A binder for this site on FAM136A, a protein from flowering plants, has to satisfy two kinds of chemistry at once. The target's helices present leucine, valine, methionine and phenylalanine side chains among glutamines, asparagines and charged residues. The problem is to cover the greasy surface without stripping the polar groups of water and leaving them with no partner.

Target sequence: MNHIAAAEEQLVSERLRRKLNEINLAAQAQLSGVQDHVNFTLQQAYFKCAYECFDRKRKQEEISNCVEHCSVPVVNAQALVENEMAKFQERLNRSLMVCQDKFESAKLQQIRTDAMKDMESCVDQSIQESIKTLPHVVARLKTSLSINE

Starting minibinder: GSSNKIFFIPILAALLLMLLDFFDFFGDDDDDDDDDEEEVAEPIVSMFEPFLETLDPDEFEEFIEEMKERLKRRGIKGAPAVIKALEKMLRRR

Modelled complex:
């Protein structure tokens, strides 16, 4: 049992866990208005539209096509949010892969504790830069969804 | 519903791989190594348990697949031990 190595590993893991929690919370806070708009406002409009598709003068196929058309705004909104979050994730992932590549190179050239400090700094910088982009991602989503600011 | 979900499964996988690499889990030929690689992997993987506990089974399986892909890409020889440790953790919930 190597408690000294496990204690250092626990401290590093805890610091990284806190950084990941920070970006999770920032994303939740920044996206909450957009998510509320999609999940409540657009969803409510979809059901109201779909309710009005039902008319005794319409054939069942016409009703189905009407309901399908009503869903287009909410489906498109969901896709826009998913696409922006996928792009956000991919940018952060690529930034972290760079940090790992730098760490592999640093292990060949530096003392391990210095290489670890550089890696943690790289990760922190990547996460902080990603958090800074969240307001811009949200603004772009609000524009695409026609949400008044 | 569960709270405190992790949005970023690929990011979690990247961080775990960095930790395994940092702590030299995949180090070169260690001289005293009739050790069970799974026994070495479990403590390191367990450090991520608080994150992994927030994942439902489908999300946890997605995380395992992401780890498999990253480990395969790097050609890491200790990969089966890491995956076995993660699968054991999934069964325990």
């Amino acid at each position: 049992m190597n408690h000294i190595a496990a204690a250092e590993e626990q401290l590093v893991s805890e610091r990284l866990r806190r950084k990941l929690n920070e970006i999770n919370l920032a994303a939740q806070a920044q996206l909450s208005g957009v998510q509320d708009h999609v999940n409540f406002t657009l969803q409510q409009a979809y059901f109201k539209c779909a309710y009005e598709c039902f008319d005794r003068k319409r054939k069942q196929e016409e009703i189905s096509n009407c309901v399908e058309h009503c869903s287009v705004p909410v489906v498109n909104a969901q896709a826009l949010v998913e696409n922006e979050m996928a792009k956000f994730q991919e940018r952060l992932n690529r930034s972290l892969m760079v940090c790992q590549d730098k760490f592999e190179s640093a292990k060949l050239q530096q003392i391990r504790t210095d290489a670890m400090k550089d890696m943690e700094s790289c990760v922190d910088q990547s996460i902080q830069e990603s958090i800074k982009t969240l307001p811009h991602v949200v603004a772009r989503l609000k524009t695409s969804l026609s949400i008044n600011e | 519903g569960s709270s405190n979900k992790i949005f970023f499964i690929p990011i979690l996988a990247a961080l775990l791989l960095m930790l395994l690499d940092f702590f030299d889990f995949f180090g070169d030929d260690d001289d005293d190594d009739d050790d069970d690689e799974e026994e070495v992997a479990e403590p390191i993987v367990s450090m991520f348990e608080p994150f992994l506990e927030t994942l439902d089974p489908d999300e946890f399986e997605e995380f395992i697949e992401e780890m498999k892909e990253r480990l395969k890409r790097r050609g890491i020889k200790g990969a089966p031990a890491v995956i076995k440790a993660l699968e054991k953790m999934l069964r325990r919930r």

Every structure and binding outcome described here was computed rather than measured.

The first mutant changed binder Phe22 to Met and Pro43 to Glu. Phe22, in the first helix, lay against the target's Phe103, Met116 and Met119, while Pro43, in the second, had no lasting contact. The pair ranked better and became the running best. Met22 kept those partners and added target Val12, and binder Asp21 gained a hydrogen bond to target Gln100. Flexible methionine may have fitted the patch better. Glu43 stayed off the interface, but removing a proline could have steadied its helix, so neither substitution can take sole credit.

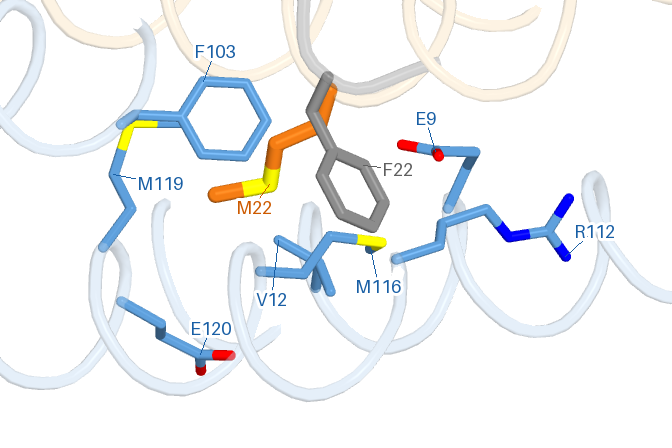
Phe22 to Met, with the old side chain gray, the new one orange, and target residues including Val12, Phe103, Met116 and Met119 blue. Only one of the repeated predictions is pictured each time, with dashes for its possible hydrogen bonds; a bond that most other predictions lack is treated as absent in the text.

Next came Met47 to Ile in the second helix, where methionine touched target Gln10 and Ser13 and made a backbone hydrogen bond to Arg17. Predicted affinity was about the same, and the running best stood. Isoleucine kept only Ser13, suggesting that the other contacts contributed little.

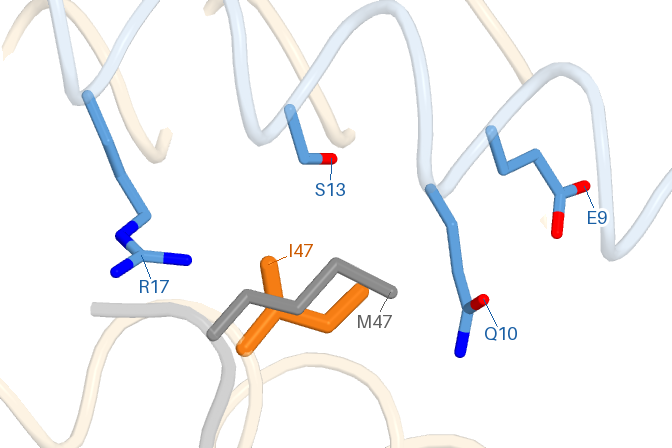
Met47 to Ile beside target Gln10, Ser13 and Arg17.

Phe25 to Leu altered a binder loop residue with no regular target partner. The ranking hardly moved, and the substitution was left behind. Leucine found no partner either, and the loss of binder Arg74's hydrogen bond to target Gln100 apparently cost little.

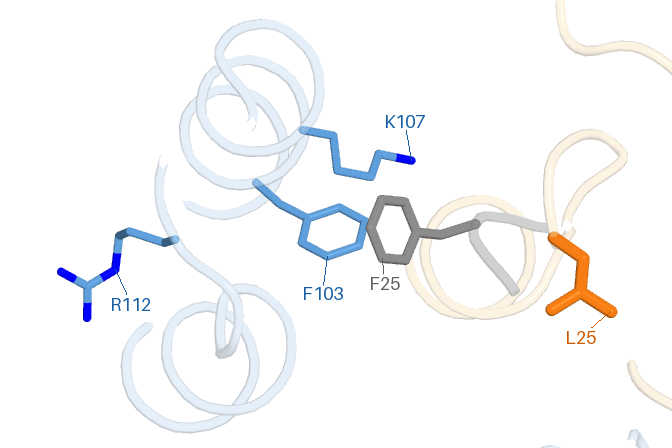
Phe25 to Leu, shown with target Phe103, Lys107 and Arg112.

Another mutant combined Phe7 to Met with Asp36 to Arg. Phe7, in the binder's opening loop, rested on target Ala27 and Met85; Asp36, in the second helix, made no consistent contact. The calculation favored the pair, and both were carried forward. Met7 only grazed target Leu20 and Asn24, and Arg36 remained unengaged, but binder Ile6 settled onto target Ala27 and Gln28. Loop rearrangement or the binder's reduced negative charge may have helped, though this mutant could not separate them.

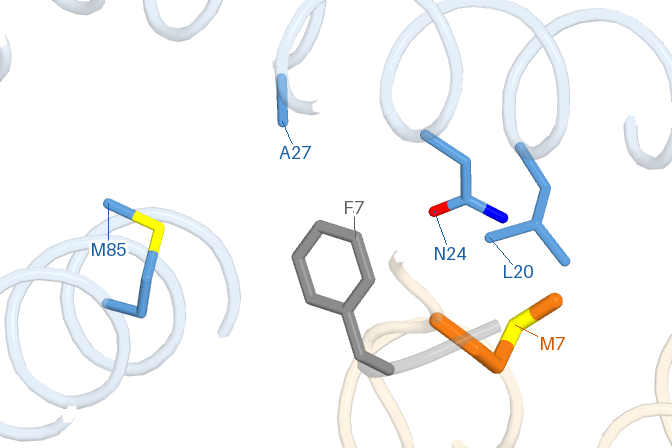
Phe7 to Met near target Leu20, Asn24, Ala27 and Met85.

Met18 to Phe changed a first-helix residue nestled among target Leu96, Gln100, Met119 and Val123. It ranked far worse and was discarded. The ring reached the same partners, while binder Leu17 lost contact with Gln100. Those contacts hardly explain so large a drop, but a rigid ring may have fitted poorly where methionine could bend.

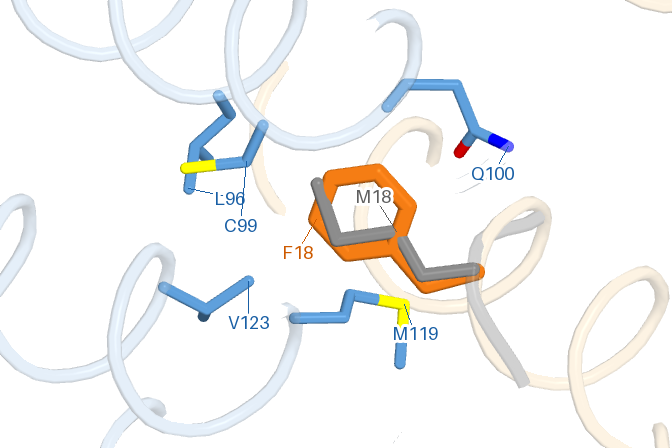
Met18 to Phe among target Leu96, Gln100, Met119 and Val123.

Ser3 to Pro was then paired with Met22 to Phe. Ser3 had no stable contact, whereas Met22 touched target Val12, Phe103, Met116 and Met119 and made a backbone hydrogen bond to Arg112. Predicted affinity was far lower, so neither was kept. Phe22 lost Phe103 and the hydrogen bond, and binder Phe23 came away from Val12 and Met116. Pro3 merely brushed target Asn39 and Gln78. Disturbed packing around position 22 was a plausible cause, although the proline may have contributed.

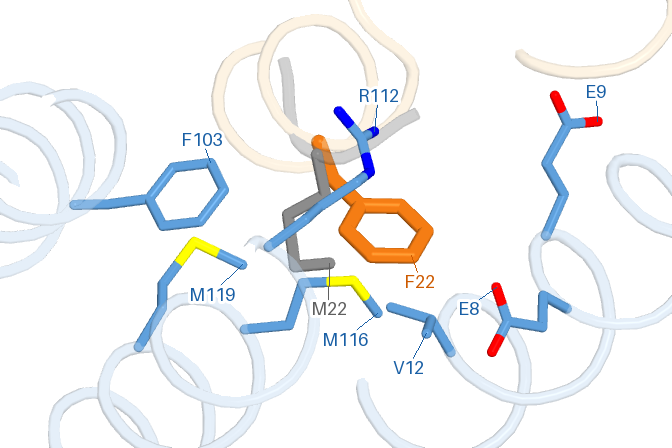
Met22 to Phe with target Val12, Phe103, Arg112, Met116 and Met119.

The next mutant carried Phe8 to Ile and Ala14 to Leu. From the opening loop, Phe8 pressed against target Ile23, Ala27, Phe88 and Gln89; Ala14, in the first helix, skimmed Asn93 and Leu96. The modelled interface deteriorated sharply, and the pair was dropped. Leu14 met target Leu96 and Met97, but Ile8 held no steady contact. The added packing probably could not make up for the missing ring.

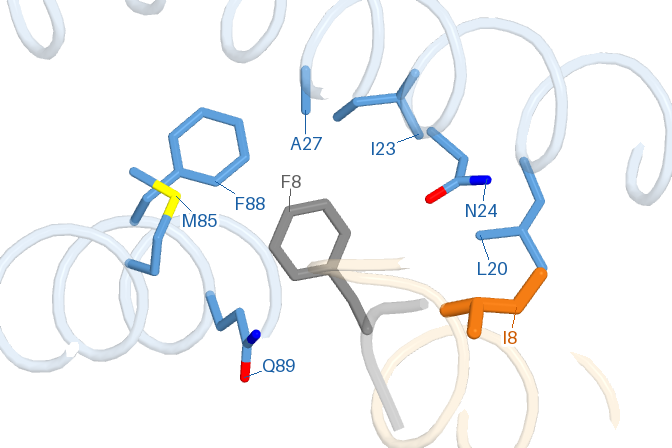
Phe8 to Ile near target Ile23, Ala27, Phe88 and Gln89.

Phe51 to Glu replaced a second-helix ring that lay against target Arg17, Leu20 and Asn21. This mutant was predicted to bind more tightly and became the running best. Glu51 formed a salt bridge with Arg17, binder Pro50 also met that arginine, and binder Leu19 reached target Val12. A complementary charge seemed to suit this spot better than hydrophobic bulk.

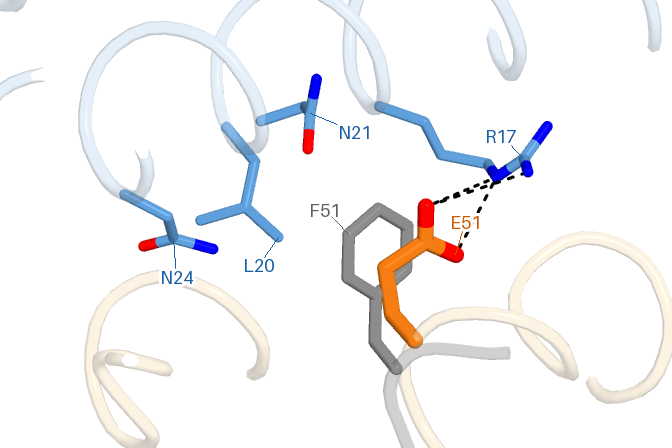
Phe51 to Glu beside target Arg17, Leu20 and Asn21.

Phe8 to Ile was then tried alone, with the ring now contacting target Ala27, Phe88 and Gln89. It ranked worse and was set aside. Isoleucine touched Ile23 and Gln89 but missed Ala27 and Phe88, and binder Pro10 lost Gln89. The shorter, branched side chain presumably could not span the same surface.

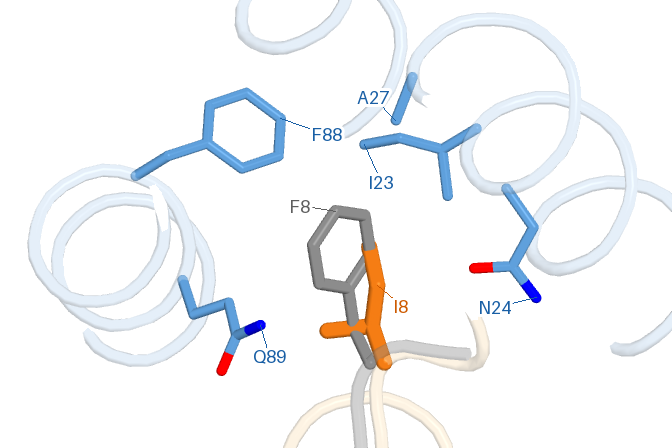
Phe8 to Ile with target Ile23, Asn24, Ala27, Phe88 and Gln89.

Two first-helix substitutions followed, Met18 to Phe and Asp21 to Arg. Met18 sat among target Leu96, Gln100, Met119 and Val123. Asp21 hydrogen-bonded to Gln100 and touched Phe103, close to the target's similarly charged Glu104. The calculation disfavored the pair, leaving the running best unchanged. Phe18 kept its partners, but binder Leu17 again lost Gln100. Arg21 made a salt bridge to Glu104 while giving up the hydrogen bond and approaching the target's positive Lys107, perhaps trading one repulsion for another.

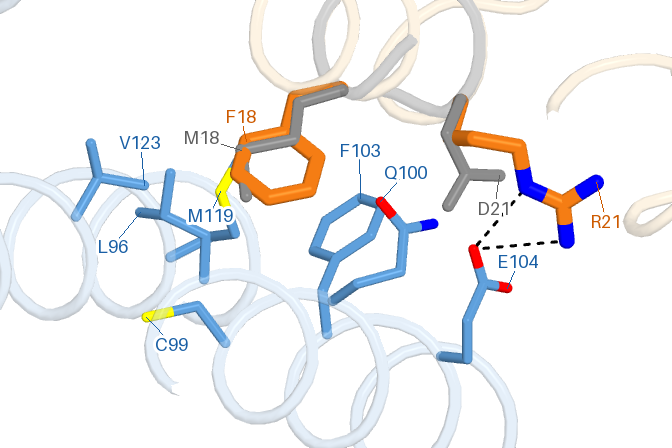
Met18 to Phe and Asp21 to Arg, with target Leu96, Gln100, Phe103, Glu104 and Met119.

Another mutant joined Phe8 to Ile with Met22 to Phe, changing the residues at the target's Phe88 and Phe103 patches, respectively. It was predicted to bind far more weakly and went no further. Ile8 barely reached target Asn24, and binder Ile6 lost Ala27 and Gln28. Phe22 touched target Ala115, Met116 and Met119, but no longer Val12, Phe103 or Arg112. The fit appeared to suffer at both ends of the first helix.

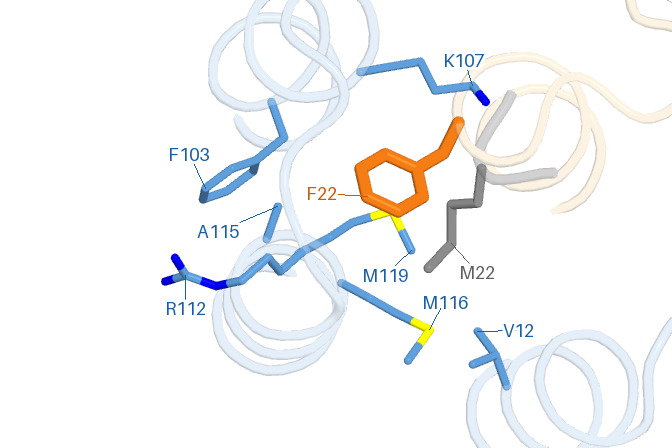
Met22 to Phe amid target Val12, Phe103, Ala115, Met116 and Met119.

Phe25 to Gln revisited the loop residue, which by now leaned on target Glu9. Predicted affinity was essentially unchanged, and phenylalanine stayed. Glutamine hydrogen-bonded to the same glutamate, apparently an even exchange for the packing.

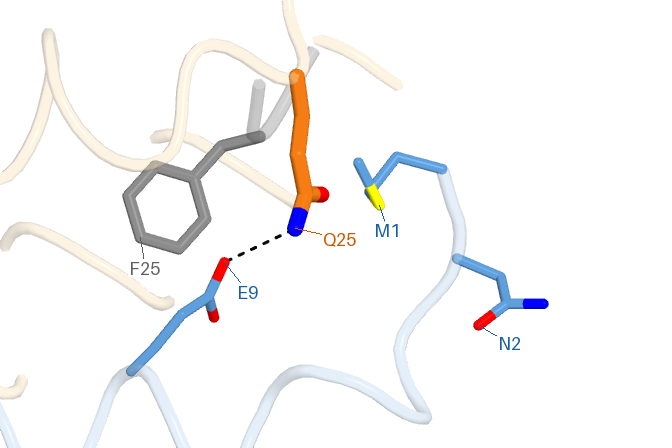
Phe25 to Gln near target Met1, Asn2 and Glu9.

Phe8 to Ile was also combined with Phe26 to Leu. Phe8 lay against target Ala27, Phe88 and Gln89, while Phe26, in a loop, had no persistent partner. The mutant ranked far worse and was rejected. Ile8 only grazed Gln89, Leu26 remained unengaged, and binder Pro10, Leu15 and Phe25 each lost packing against the target. The drop exceeded that for Ile8 alone, hinting that Phe26 supported the interface indirectly.

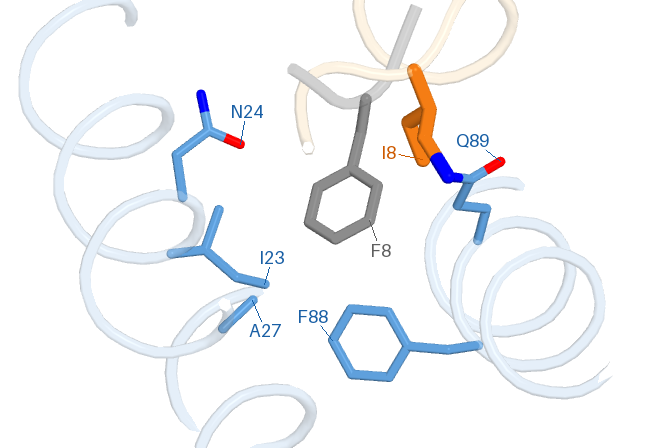
Phe8 to Ile, shown with target Ala27, Phe88 and Gln89.

Asn4 to Leu and Pro10 to Lys came next. In the opening loop, Asn4 brushed target Gln28, Gln35 and Asn39; Pro10, early in the first helix, touched Gln89. The calculation showed no clear preference, so neither was adopted. Lys10 kept Gln89, and Leu4 covered target Ala27, Gln28 and Leu31. However, binder Ile6 lost Ala27 and Gln28, and Phe8 lost Ala27, so leucine may simply have taken over surface already covered.

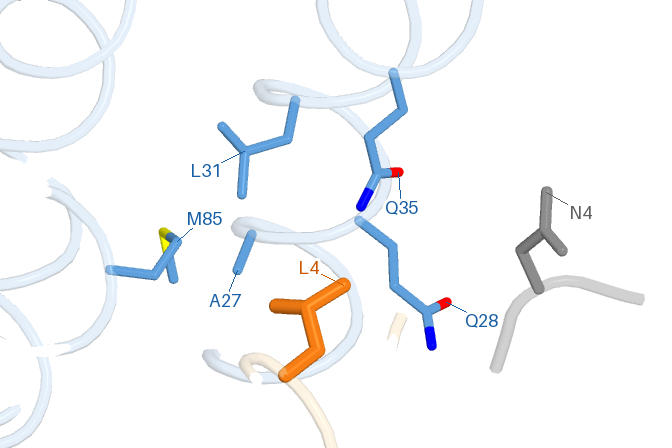
Asn4 to Leu near target Ala27, Gln28 and Leu31, with the old binder laid onto the new pose.

Pro10 to Lys was then coupled with Phe25 to Gln, replacing residues that rested on target Gln89 and Glu9, respectively. This ranked about the same, and the running best held. Lys10 added a backbone hydrogen bond to Gln89 and a salt bridge with target Glu90, while Gln25 hydrogen-bonded to Glu9. These polar bonds may have only repaid the cost of displacing water.

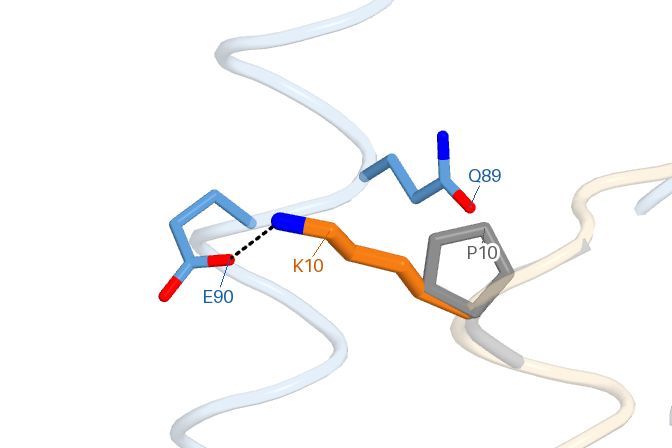
Pro10 to Lys beside target Gln89 and Glu90.

Ser3 to Pro, on its own, changed a loop residue with no settled contact. Predicted affinity stayed about level, and serine was retained. Proline scarcely touched target Gln35. Its neutrality here suggested that Phe22 was the main liability in their earlier pairing.

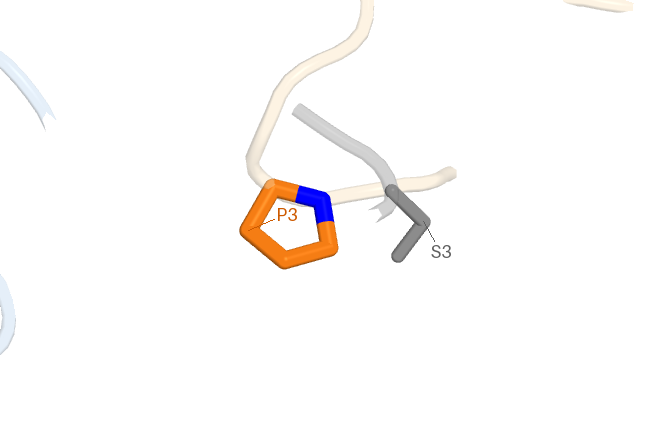
Ser3 to Pro, with the old binder laid onto the new pose and no target residue close enough to draw.

Met18 to Phe was retried alone on the running best, where methionine still met target Leu96, Gln100, Met119 and Val123. The modelled interface deteriorated, and methionine stayed. The ring retained only Met119, and binder Asp21 lost its hydrogen bond to Gln100. Every mutant with Phe18 had been disfavored, whether or not its contacts survived, which pointed to a problem of shape.

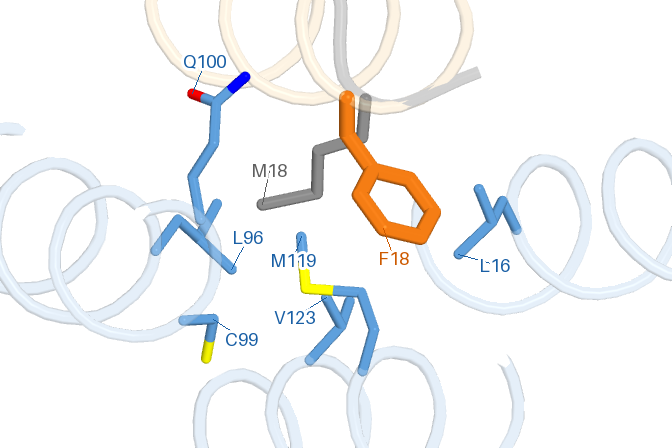
Met18 to Phe with target Leu16, Leu96, Gln100, Met119 and Val123.

Glu51 to Arg reversed the charge of the binder residue paired with target Arg17. Predicted affinity was lower, so glutamate remained. Arg51 lay against target Leu20 with no salt bridge, and binder Pro50 lost Arg17, supporting the idea that this position benefited from negative charge.

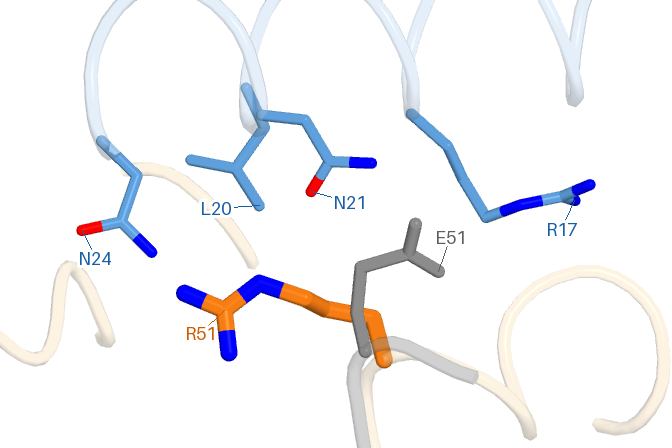
Glu51 to Arg near target Arg17, Leu20 and Asn21.

The best design overall carried Phe7 to Met, Phe22 to Met, Asp36 to Arg, Pro43 to Glu and Phe51 to Glu. It ranked far better than the start, and its interface was predicted with confidence.

Final sequence: GSSNKIMFIPILAALLLMLLDMFDFFGDDDDDDDDREEEVAEEIVSMFEPELETLDPDEFEEFIEEMKERLKRRGIKGAPAVIKALEKMLRRR

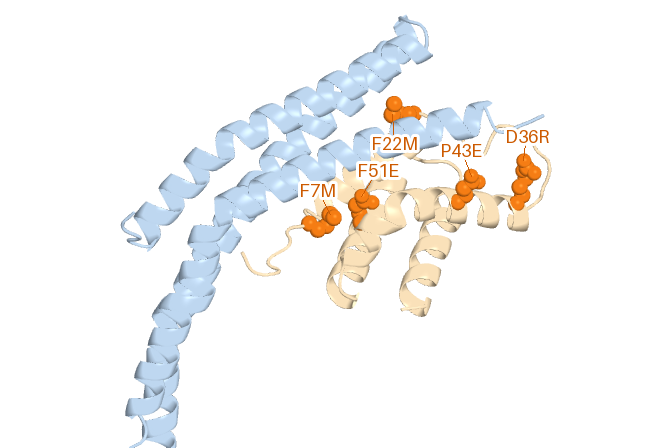
The final complex, with the target pale blue, the binder pale orange and the side chains that differ from the start as orange spheres.

Against this target, the predictions favored a hydrophobic helix face, with binder Ile11, Leu12, Leu15 and Leu19 covering target Val12, Leu16, Leu20, Leu92 and Leu96. They preferred flexible methionine at binder position 18 and probably at 22, which was never changed alone. On either side, they favored an aromatic ring at position 8, reaching target Ala27 and Phe88, and an acidic residue at 51, facing target Arg17.

Binder positions 3, 4, 10, 25 and 47 tolerated the substitutions tried, and extra contacts there brought no clear predicted gain. The changes to avoid, according to the calculation, were shrinking Phe8 to isoleucine, putting phenylalanine at 18 or probably 22, and placing a positive charge at 51.